# Mutations in a nanobody designed against a single-stranded DNA-binding protein

The target is a single-stranded DNA-binding protein from Gemmatimonadota.

Target sequence: MSRCLNKATLIGYLGADPEIRTISSGARVAQFSVGTTRRWEGRDGTPREKTQWHRVLVWDTLPATFGLVEKYLRKGDRVYVEGEIDYRSYETDPGDTRWTTEIKASEVLGAGNAAERDGERPRSTGRQPQAPAQEQVPALPL

Starting nanobody, numbered sequentially along the chain: QVQLVETGGGLVQPGGSLRLSCTASGFIDDDGIMTWYRQAPGKQRELVAVIFVRNDRANYTDSVRGRFTISRDNTKNMVYLQMNSLKPEDTAVYYCNVFDNSSWGQGTQVTVSS

Computed backbone of the complex, before any changes:
């Protein structure tokens, strides 16, 4: 079937600095999590919110995007991500299979894209970008 | 908090063009993201376009890519959406915002109808 669509779009905050890894084939991948927060009013009128974390992968087959992530993206940055959804499993212990959902990015945009002067200007004037709290997320095997 | 006022909507024939304007009042971070969304009757609000304040990099949802252009005027704290080659499925109330701002404007109605 050549007519499938697999697409995700995220706008959010990085939860930690991207992790760069080299796999056995020599390919390089950048991994990071994007936090998205949904806010609503509960049935009782109480403000509610939920933060979800999305694991994003950028492969060096997209060298401009990979370079942006490697050089400029840092914890707390606002980011736009577009990519495809991928489901992957791995084992933590014998018989203990875990599943993860990952976004294989095709586009990543941030405030420090290639048009910005490196090292001359801080990312935010007057304050850090506001990011929701995130638990430590270990690097997943590739 | 940032307050938004959207203008420029109207009734247009298929294939026509409109330019939406958004005035933002309040503080916008240097590394902020300004956005356009739309909401058709009975549907959820959906992202249309984004623009980064620092470098004017932009992106679009697939259904409008190549037809819509987001831009901004920092001296006036304004964001624009140029909409060309309009289709009936573009009919919606259009809203602008700044990422992570909790307040919304009234929106501006765009109706594409023969």
């Amino acid at each position: 079937m050549s007519r499938c669509l697999n697409k995700a779009t995220l706008i959010g905050y990085l939860g930690a600095d991207p992790e760069i890894r080299t796999i056995s084939s020599g390919a390089r991948v950048a991994q990071f999590s994007v936090g998205t927060t949904r806010r609503w009013e509960g049935r009782d009128g109480t403000p509610r919110e939920k933060t979800q974390w999305h694991r994003v992968l950028v492969w060096d087959t997209l060298p401009a995007t990979f370079g942006l992530v490697e050089k400029y993206l840092r914890k707390g940055d606002r980011v736009y991500v577009e990519g495809e959804i991928d489901y992957r499993s791995y084992e933590t212990d014998p018989g203990d299979t875990r599943w993860t959902t990952e976004i294989k990015a095709s586009e990543v945009l941030g405030a420090g894209n290639a048009a910005e002067r490196d090292g001359e200007r801080p990312r935010s004037t007057g304050r850090q970008p506001q990011a929701p709290a995130q638990e430590q997320v270990p690097a997943l095997p590739l | 908090q940032v307050q938004l006022v959207e203008t420029g909507g109207g009734l247009v024939q298929p294939g026509g063009s409109l330019r939406l304007s958004c005035t933002a009042s309040g503080f916008i971070d240097d590394d902020g993201i300004m956005t356009w969304y739309r909401q058709a009757p009975g549907k959820q609000r959906e992202l249309v376009a984004v623009i980064f304040v620092r470098n004017d990099r932009a992106n679009y949802t697939d259904s409008v890519r190549g037809r819509f252009t987001i831009s901004r005027d920092n001296t006036k704290n304004m964001v624009y959406l140029q909409m060309n080659s309009l289709k009936p499925e573009d009919t919606a109330v259009y809203y602008c915002n700044v990422f992570d701002n909790s307040s919304w404007g009234q929106g501006t109605q765009v109706t594409v109808s023969s």

All structures, and all judgments of whether a mutation helps, harms or preserves binding, are computed rather than measured.

1. The double mutant Ala58Ser (CDR2) and Ser102Glu (CDR3) scores far above the starting nanobody and becomes the parent sequence. Position 58 only grazes target Leu109 with either side chain. Ser102 has no stable contact, whereas Glu102 just reaches target Arg39. A new negative charge near that arginine may help, but the contacts are marginal and neither mutation is tested alone.

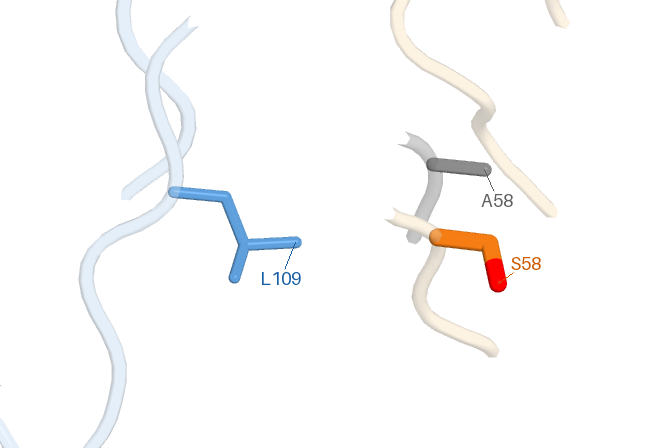
Ala58Ser beside target Leu109, with the old side chain in gray, the new one in orange and the target in blue. The close-ups each come from a single predicted structure, whose polar contacts are dashed; a bond that most other predictions lack is treated as absent in the text.

2. Asp100Tyr, in CDR3, scores far below the parent sequence. Asp100 forms a salt bridge with target Arg39, which a neutral aromatic ring cannot reproduce. The lost charge or the added bulk may be responsible, although the mutant cannot be placed reliably on the target.

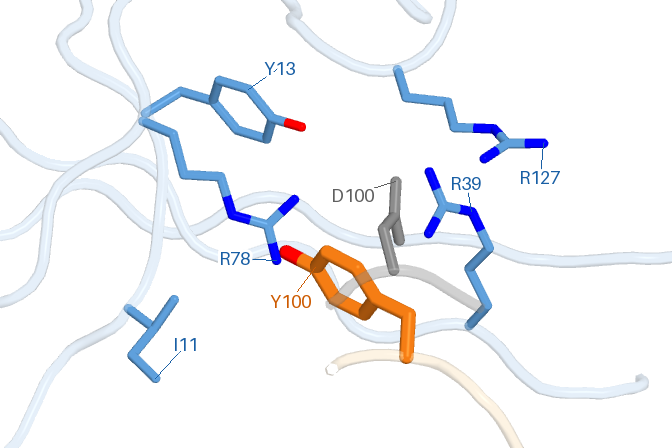
Asp100Tyr with target Ile11, Tyr13, Arg39, Arg78 and Arg127.

3. Combining Arg57Asn (CDR2) with Asp100Trp (CDR3) puts the mutant far below the parent sequence. Arg57 brushes target Leu68, Leu109 and Gly110, while Asn57 hydrogen-bonds to the Gly110 backbone. Trp100 gives up the salt bridge to target Arg39 and lies against target Arg78. The nanobody shifts, and its Phe99 loses contact with target Tyr13. A large neutral ring at position 100 is again a plausible cause, though Asn57 may contribute.

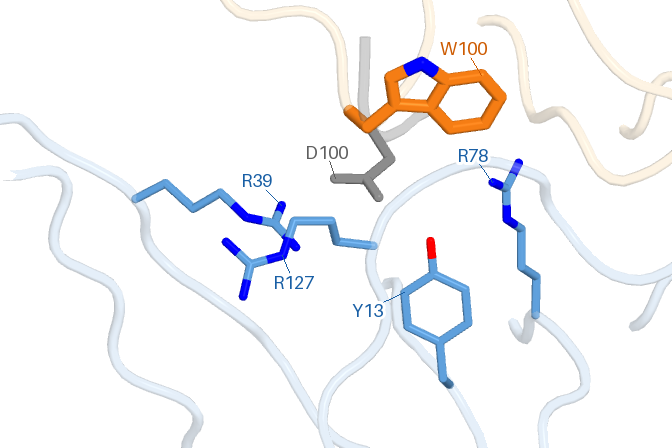
Asp100Trp with target Tyr13, Arg39, Arg78 and Arg127.

4. Arg57Ile (CDR2) with Glu102Thr (CDR3) scores far below the parent sequence. The original contacts are light: Arg57 with target Leu68, Leu109 and Gly110, and Glu102 with target Arg39. Both mutations replace a long, charged side chain with a shorter, branched one. No dependable model of the complex emerges, so contacts cannot explain the drop.

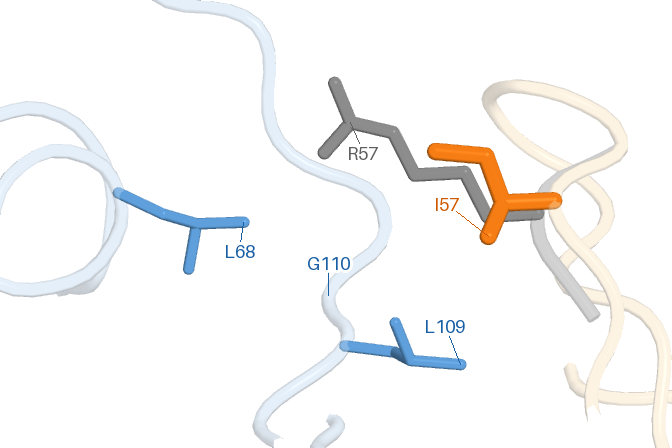
Arg57Ile, overlaid on the earlier design's pose, with target Leu68, Leu109 and Gly110.

5. Asp29Glu, in CDR1, scores about level with the parent sequence and is not retained. Both acids form a salt bridge with target Arg78. The flexible arginine presumably accommodates the extra methylene group without gaining anything from it.

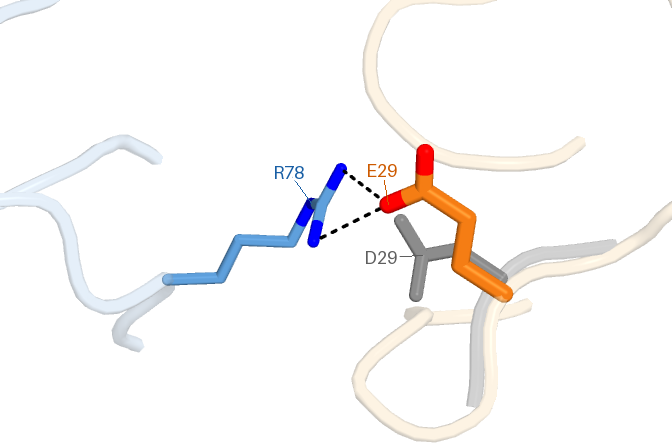
Asp29Glu beside target Arg78.

6. The CDR2 mutant Phe52Ile scores above the parent sequence and replaces it. Phe52 rests against target Val79, Tyr80, Leu109, Gly110 and Ala111, of which the smaller Ile52 keeps Leu109 through Ala111. Elsewhere, nanobody Ile33 now meets target Val79, Arg57 settles against target Leu109, and Asn59 hydrogen-bonds to target Tyr80. Nanobody Asp62 also no longer sits near the like charge of target Glu82. A compact hydrophobic side chain may let the surrounding residues fit more closely.

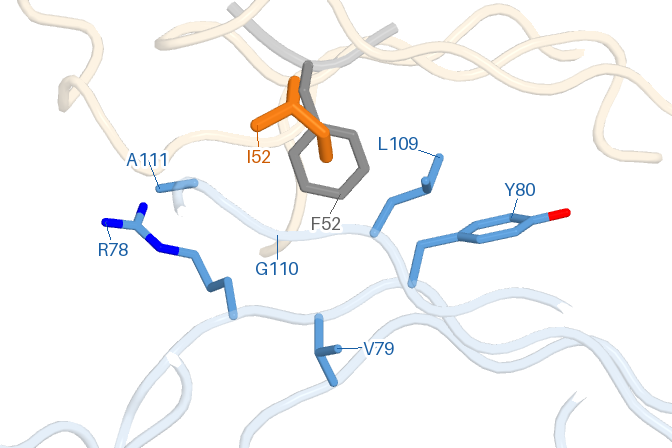
Phe52Ile with target Arg78, Val79, Tyr80, Leu109, Gly110 and Ala111.

7. With Arg54Gln, in CDR2, the score is essentially unchanged, and the parent sequence stands. Both residues contact target Ala111. Glutamine removes a positive charge near target Arg117 and adds a hydrogen bond to the backbone of target Gly112. These changes look favorable, and the contacts do not explain why they bring no gain.

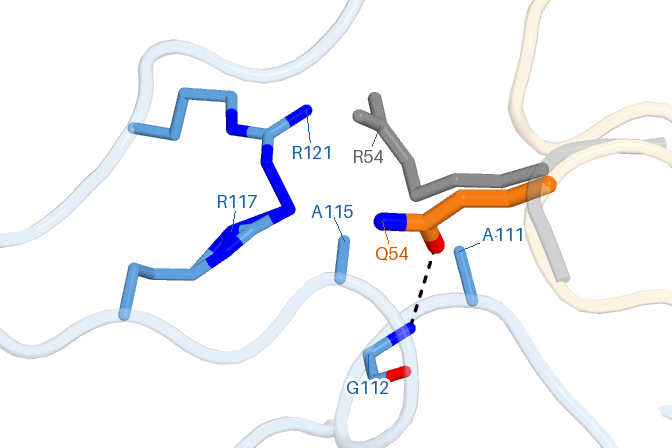
Arg54Gln with target Ala111, Gly112, Ala115, Arg117 and Arg121.

8. Asn55Met, in CDR2, falls far below the parent sequence. The Asn55 amide hydrogen-bonds to the backbone of target Gly110. Methionine has no side-chain donor and lies against target Leu68 instead, while nanobody Ile52 loses its contact with Gly110. The hydrophobic contact appears to be a poor substitute for a polar link that may hold the loop in place.

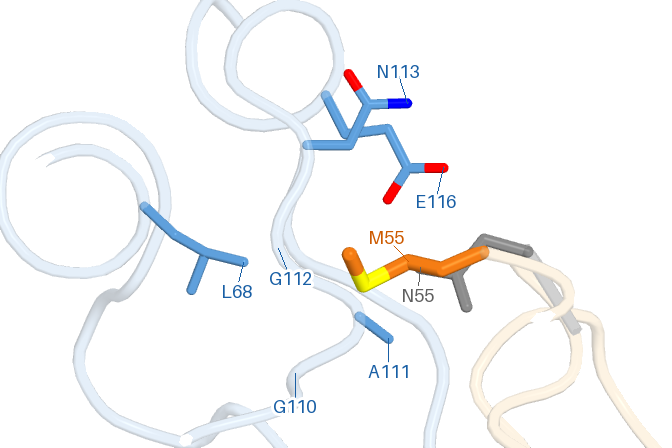
Asn55Met with target Leu68, Gly110 through Asn113, and Glu116.

9. The mutant carrying Gly32Glu (CDR1) and Asn59Lys (CDR2) scores far below the parent sequence. Glu32 forms a salt bridge with target Arg78, which glycine scarcely reaches. Lys59 pairs with target Glu107 and lies along Tyr80 and Leu109, but lacks the hydrogen bonds of Asn59 to target Tyr80 and Glu82. Nanobody Ile52 also loses target Gly110, and Asp100 loses a hydrogen bond to target Tyr13. The new salt bridges apparently fail to offset these losses, or perhaps the loss of glycine's flexibility.

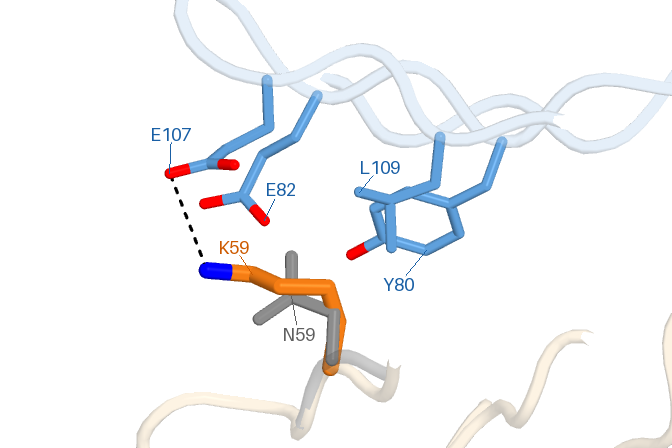
Asn59Lys with target Tyr80, Glu82, Glu107 and Leu109.

10. Val50Trp and Asn59His, both in CDR2, together score far below the parent sequence. Val50 and Asn59 both sit against target Tyr80, and Asn59 hydrogen-bonds to it and to target Glu82. Two larger rings could crowd this tyrosine, but the mutant's placement is too uncertain to confirm that.

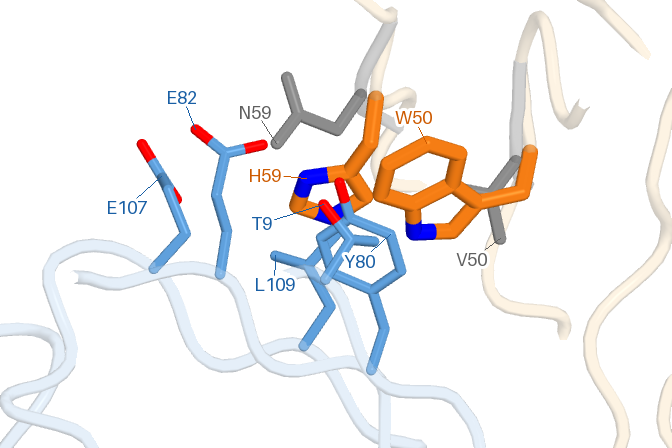
Val50Trp and Asn59His, overlaid on the earlier design's pose, with target Thr9, Tyr80, Glu82, Glu107 and Leu109.

11. Pairing Asp31Trp (CDR1) with Asn55Gln (CDR2) gives a score far below that of the parent sequence. Asp31 contacts target Ala111, and Trp31 extends this to Arg78, Ala114 and Arg117. Gln55 keeps the hydrogen bond to the target Gly110 backbone, and nanobody Glu102 gains packing against target Arg39. However, nanobody Ile52 and Arg54 lose target Gly110 and Ala111, respectively. Either larger side chain might displace CDR2 from this loop.

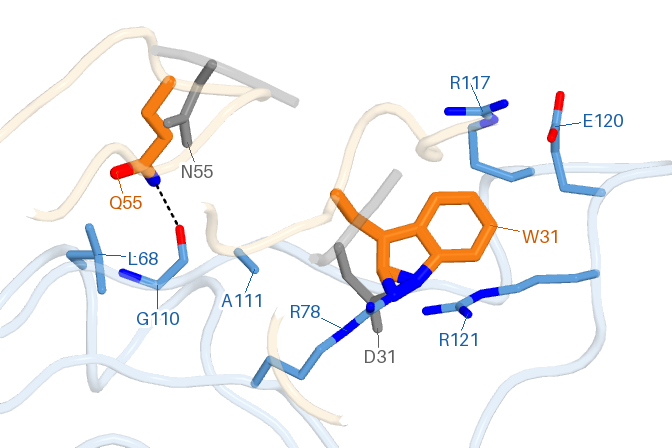
Asp31Trp and Asn55Gln with target residues including Leu68, Arg78, Gly110, Ala111 and Arg117.

12. Asp100Thr, in CDR3, scores below the parent sequence. In the current parent, Asp100 both touches target Tyr13 and hydrogen-bonds to it. Threonine stays against the ring but bonds to target Arg127 instead. Because even a small polar replacement is unfavorable, the carboxylate itself probably matters, in addition to any limit on size.

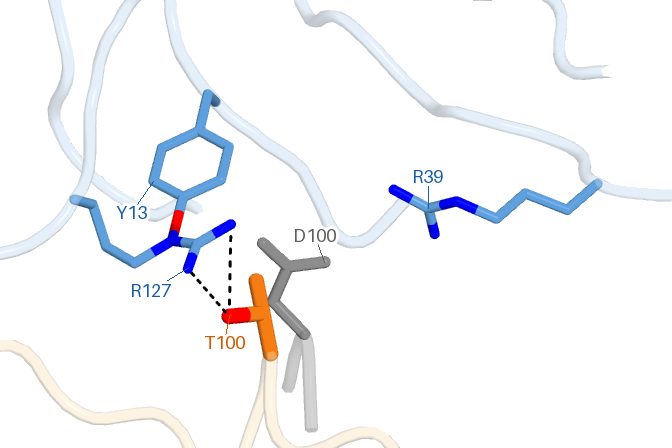
Asp100Thr with target Tyr13, Arg39 and Arg127.

13. The CDR3 mutation Phe99Trp leaves the nanobody far below the parent sequence. Either ring covers target Ile11, Gly12, Tyr13 and Arg78, so the differences lie elsewhere. Nanobody Asp31 gains contact with target Arg78, but Arg57 leaves target Leu109, and Asn59 and Asp100 lose their hydrogen bonds to target Glu82 and Tyr13, respectively. The larger indole seems to occupy the same patch at the expense of the wider fit.

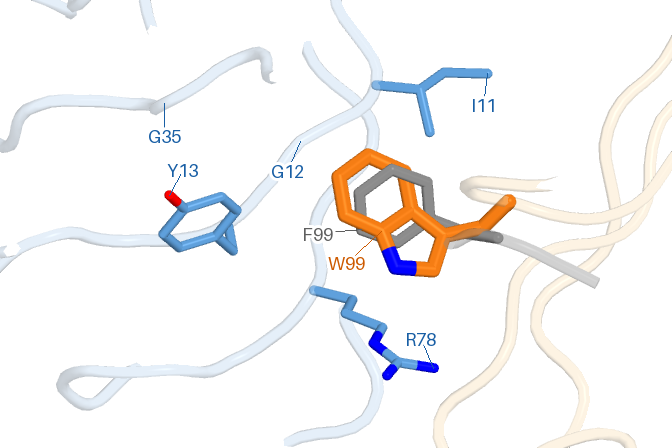
Phe99Trp with target Ile11, Gly12, Tyr13, Gly35 and Arg78.

14. Asp31Asn (CDR1) with Val50Ala (CDR2) scores far below the parent sequence. Position 31 still contacts target Ala111 and position 50 still contacts target Tyr80, so the contacts do not account for the result. Removing a negative charge near an arginine-rich surface and thinning the hydrophobic cover on Tyr80 are both possible causes.

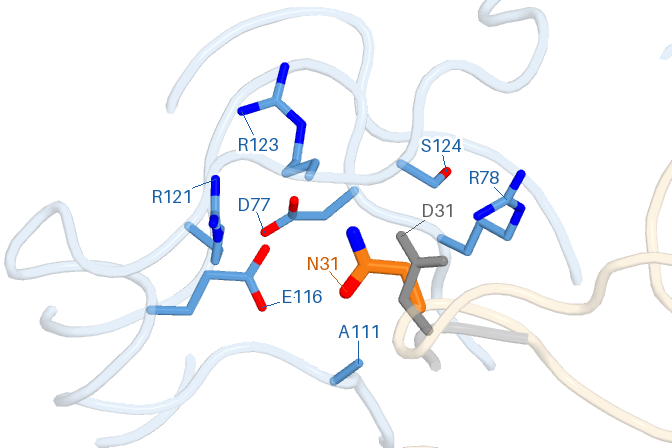
Asp31Asn with target residues including Arg78, Ala111, Arg121 and Arg123.

15. Together, Thr35Ile (CDR1) and Asp100Trp (CDR3) score far below the parent sequence. Ile35 makes fuller contact with target Ile11 than threonine does. Trp100 lies against target Tyr13 and Arg78 without the hydrogen bond to Tyr13, and nanobody Asp31 also gains contact with Arg78. The added packing may not repay the loss of Asp100, consistent with the other mutants at that position, although Ile35 is not tested separately.

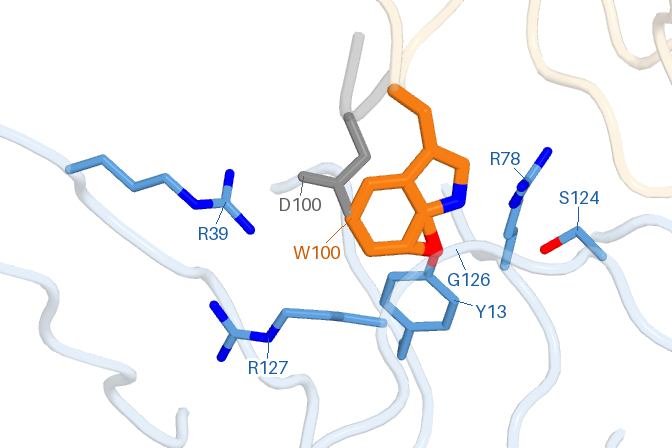
Asp100Trp with target residues including Tyr13, Arg39, Arg78 and Arg127.

The best design overall is mutant 6, which carries Ala58Ser, Ser102Glu and Phe52Ile. It scores far above the starting nanobody, and its interface is predicted with moderate confidence.

Final sequence: QVQLVETGGGLVQPGGSLRLSCTASGFIDDDGIMTWYRQAPGKQRELVAVIIVRNDRSNYTDSVRGRFTISRDNTKNMVYLQMNSLKPEDTAVYYCNVFDNESWGQGTQVTVSS

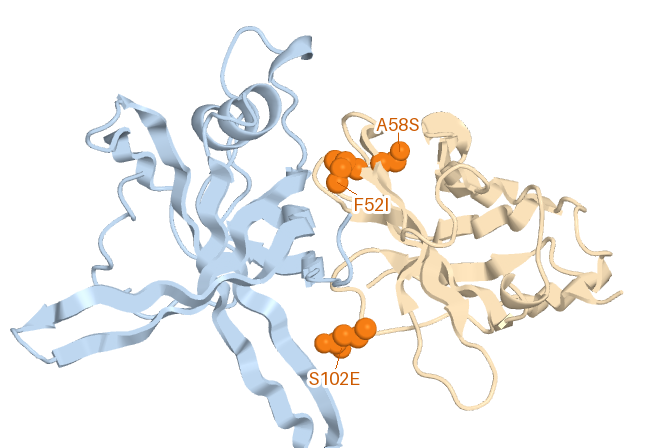
The final complex, with the target in pale blue, the nanobody in pale orange and the side chains that differ from the start as orange spheres.

The predictions favor a binder that meets this target with hydrophobic side chains of moderate size. On the nanobody, Phe99 covers target Ile11 through Tyr13, Ile33 meets target Ile11, Arg78 and Val79, Val50 lies against target Tyr80, and Ile52 fits target Leu109 through Ala111. Phenylalanine is preferred to tryptophan at position 99, and isoleucine to phenylalanine at 52.

Around these, the models favor short polar residues: Asn55 for the backbone of target Gly110, Asn59 for target Tyr80 and Glu82, and Asp100 for target Tyr13. Acids suit the target's arginines, with either aspartate or glutamate at position 29 facing Arg78, and Glu102 forming a salt bridge with Arg39 in the final model. The evidence for Val50, Asn59 and Glu102 comes from double mutants, and Ile33 is untested. Position 54 accepts arginine or glutamine.

The predictions argue against replacing Asp100, trading the hydrogen bond at position 55 for a hydrophobic contact, or adding bulky rings, since every mutant with a new tryptophan scores far below its parent. Extra packing or salt bridges are not expected to strengthen binding when they displace the existing hydrogen bonds.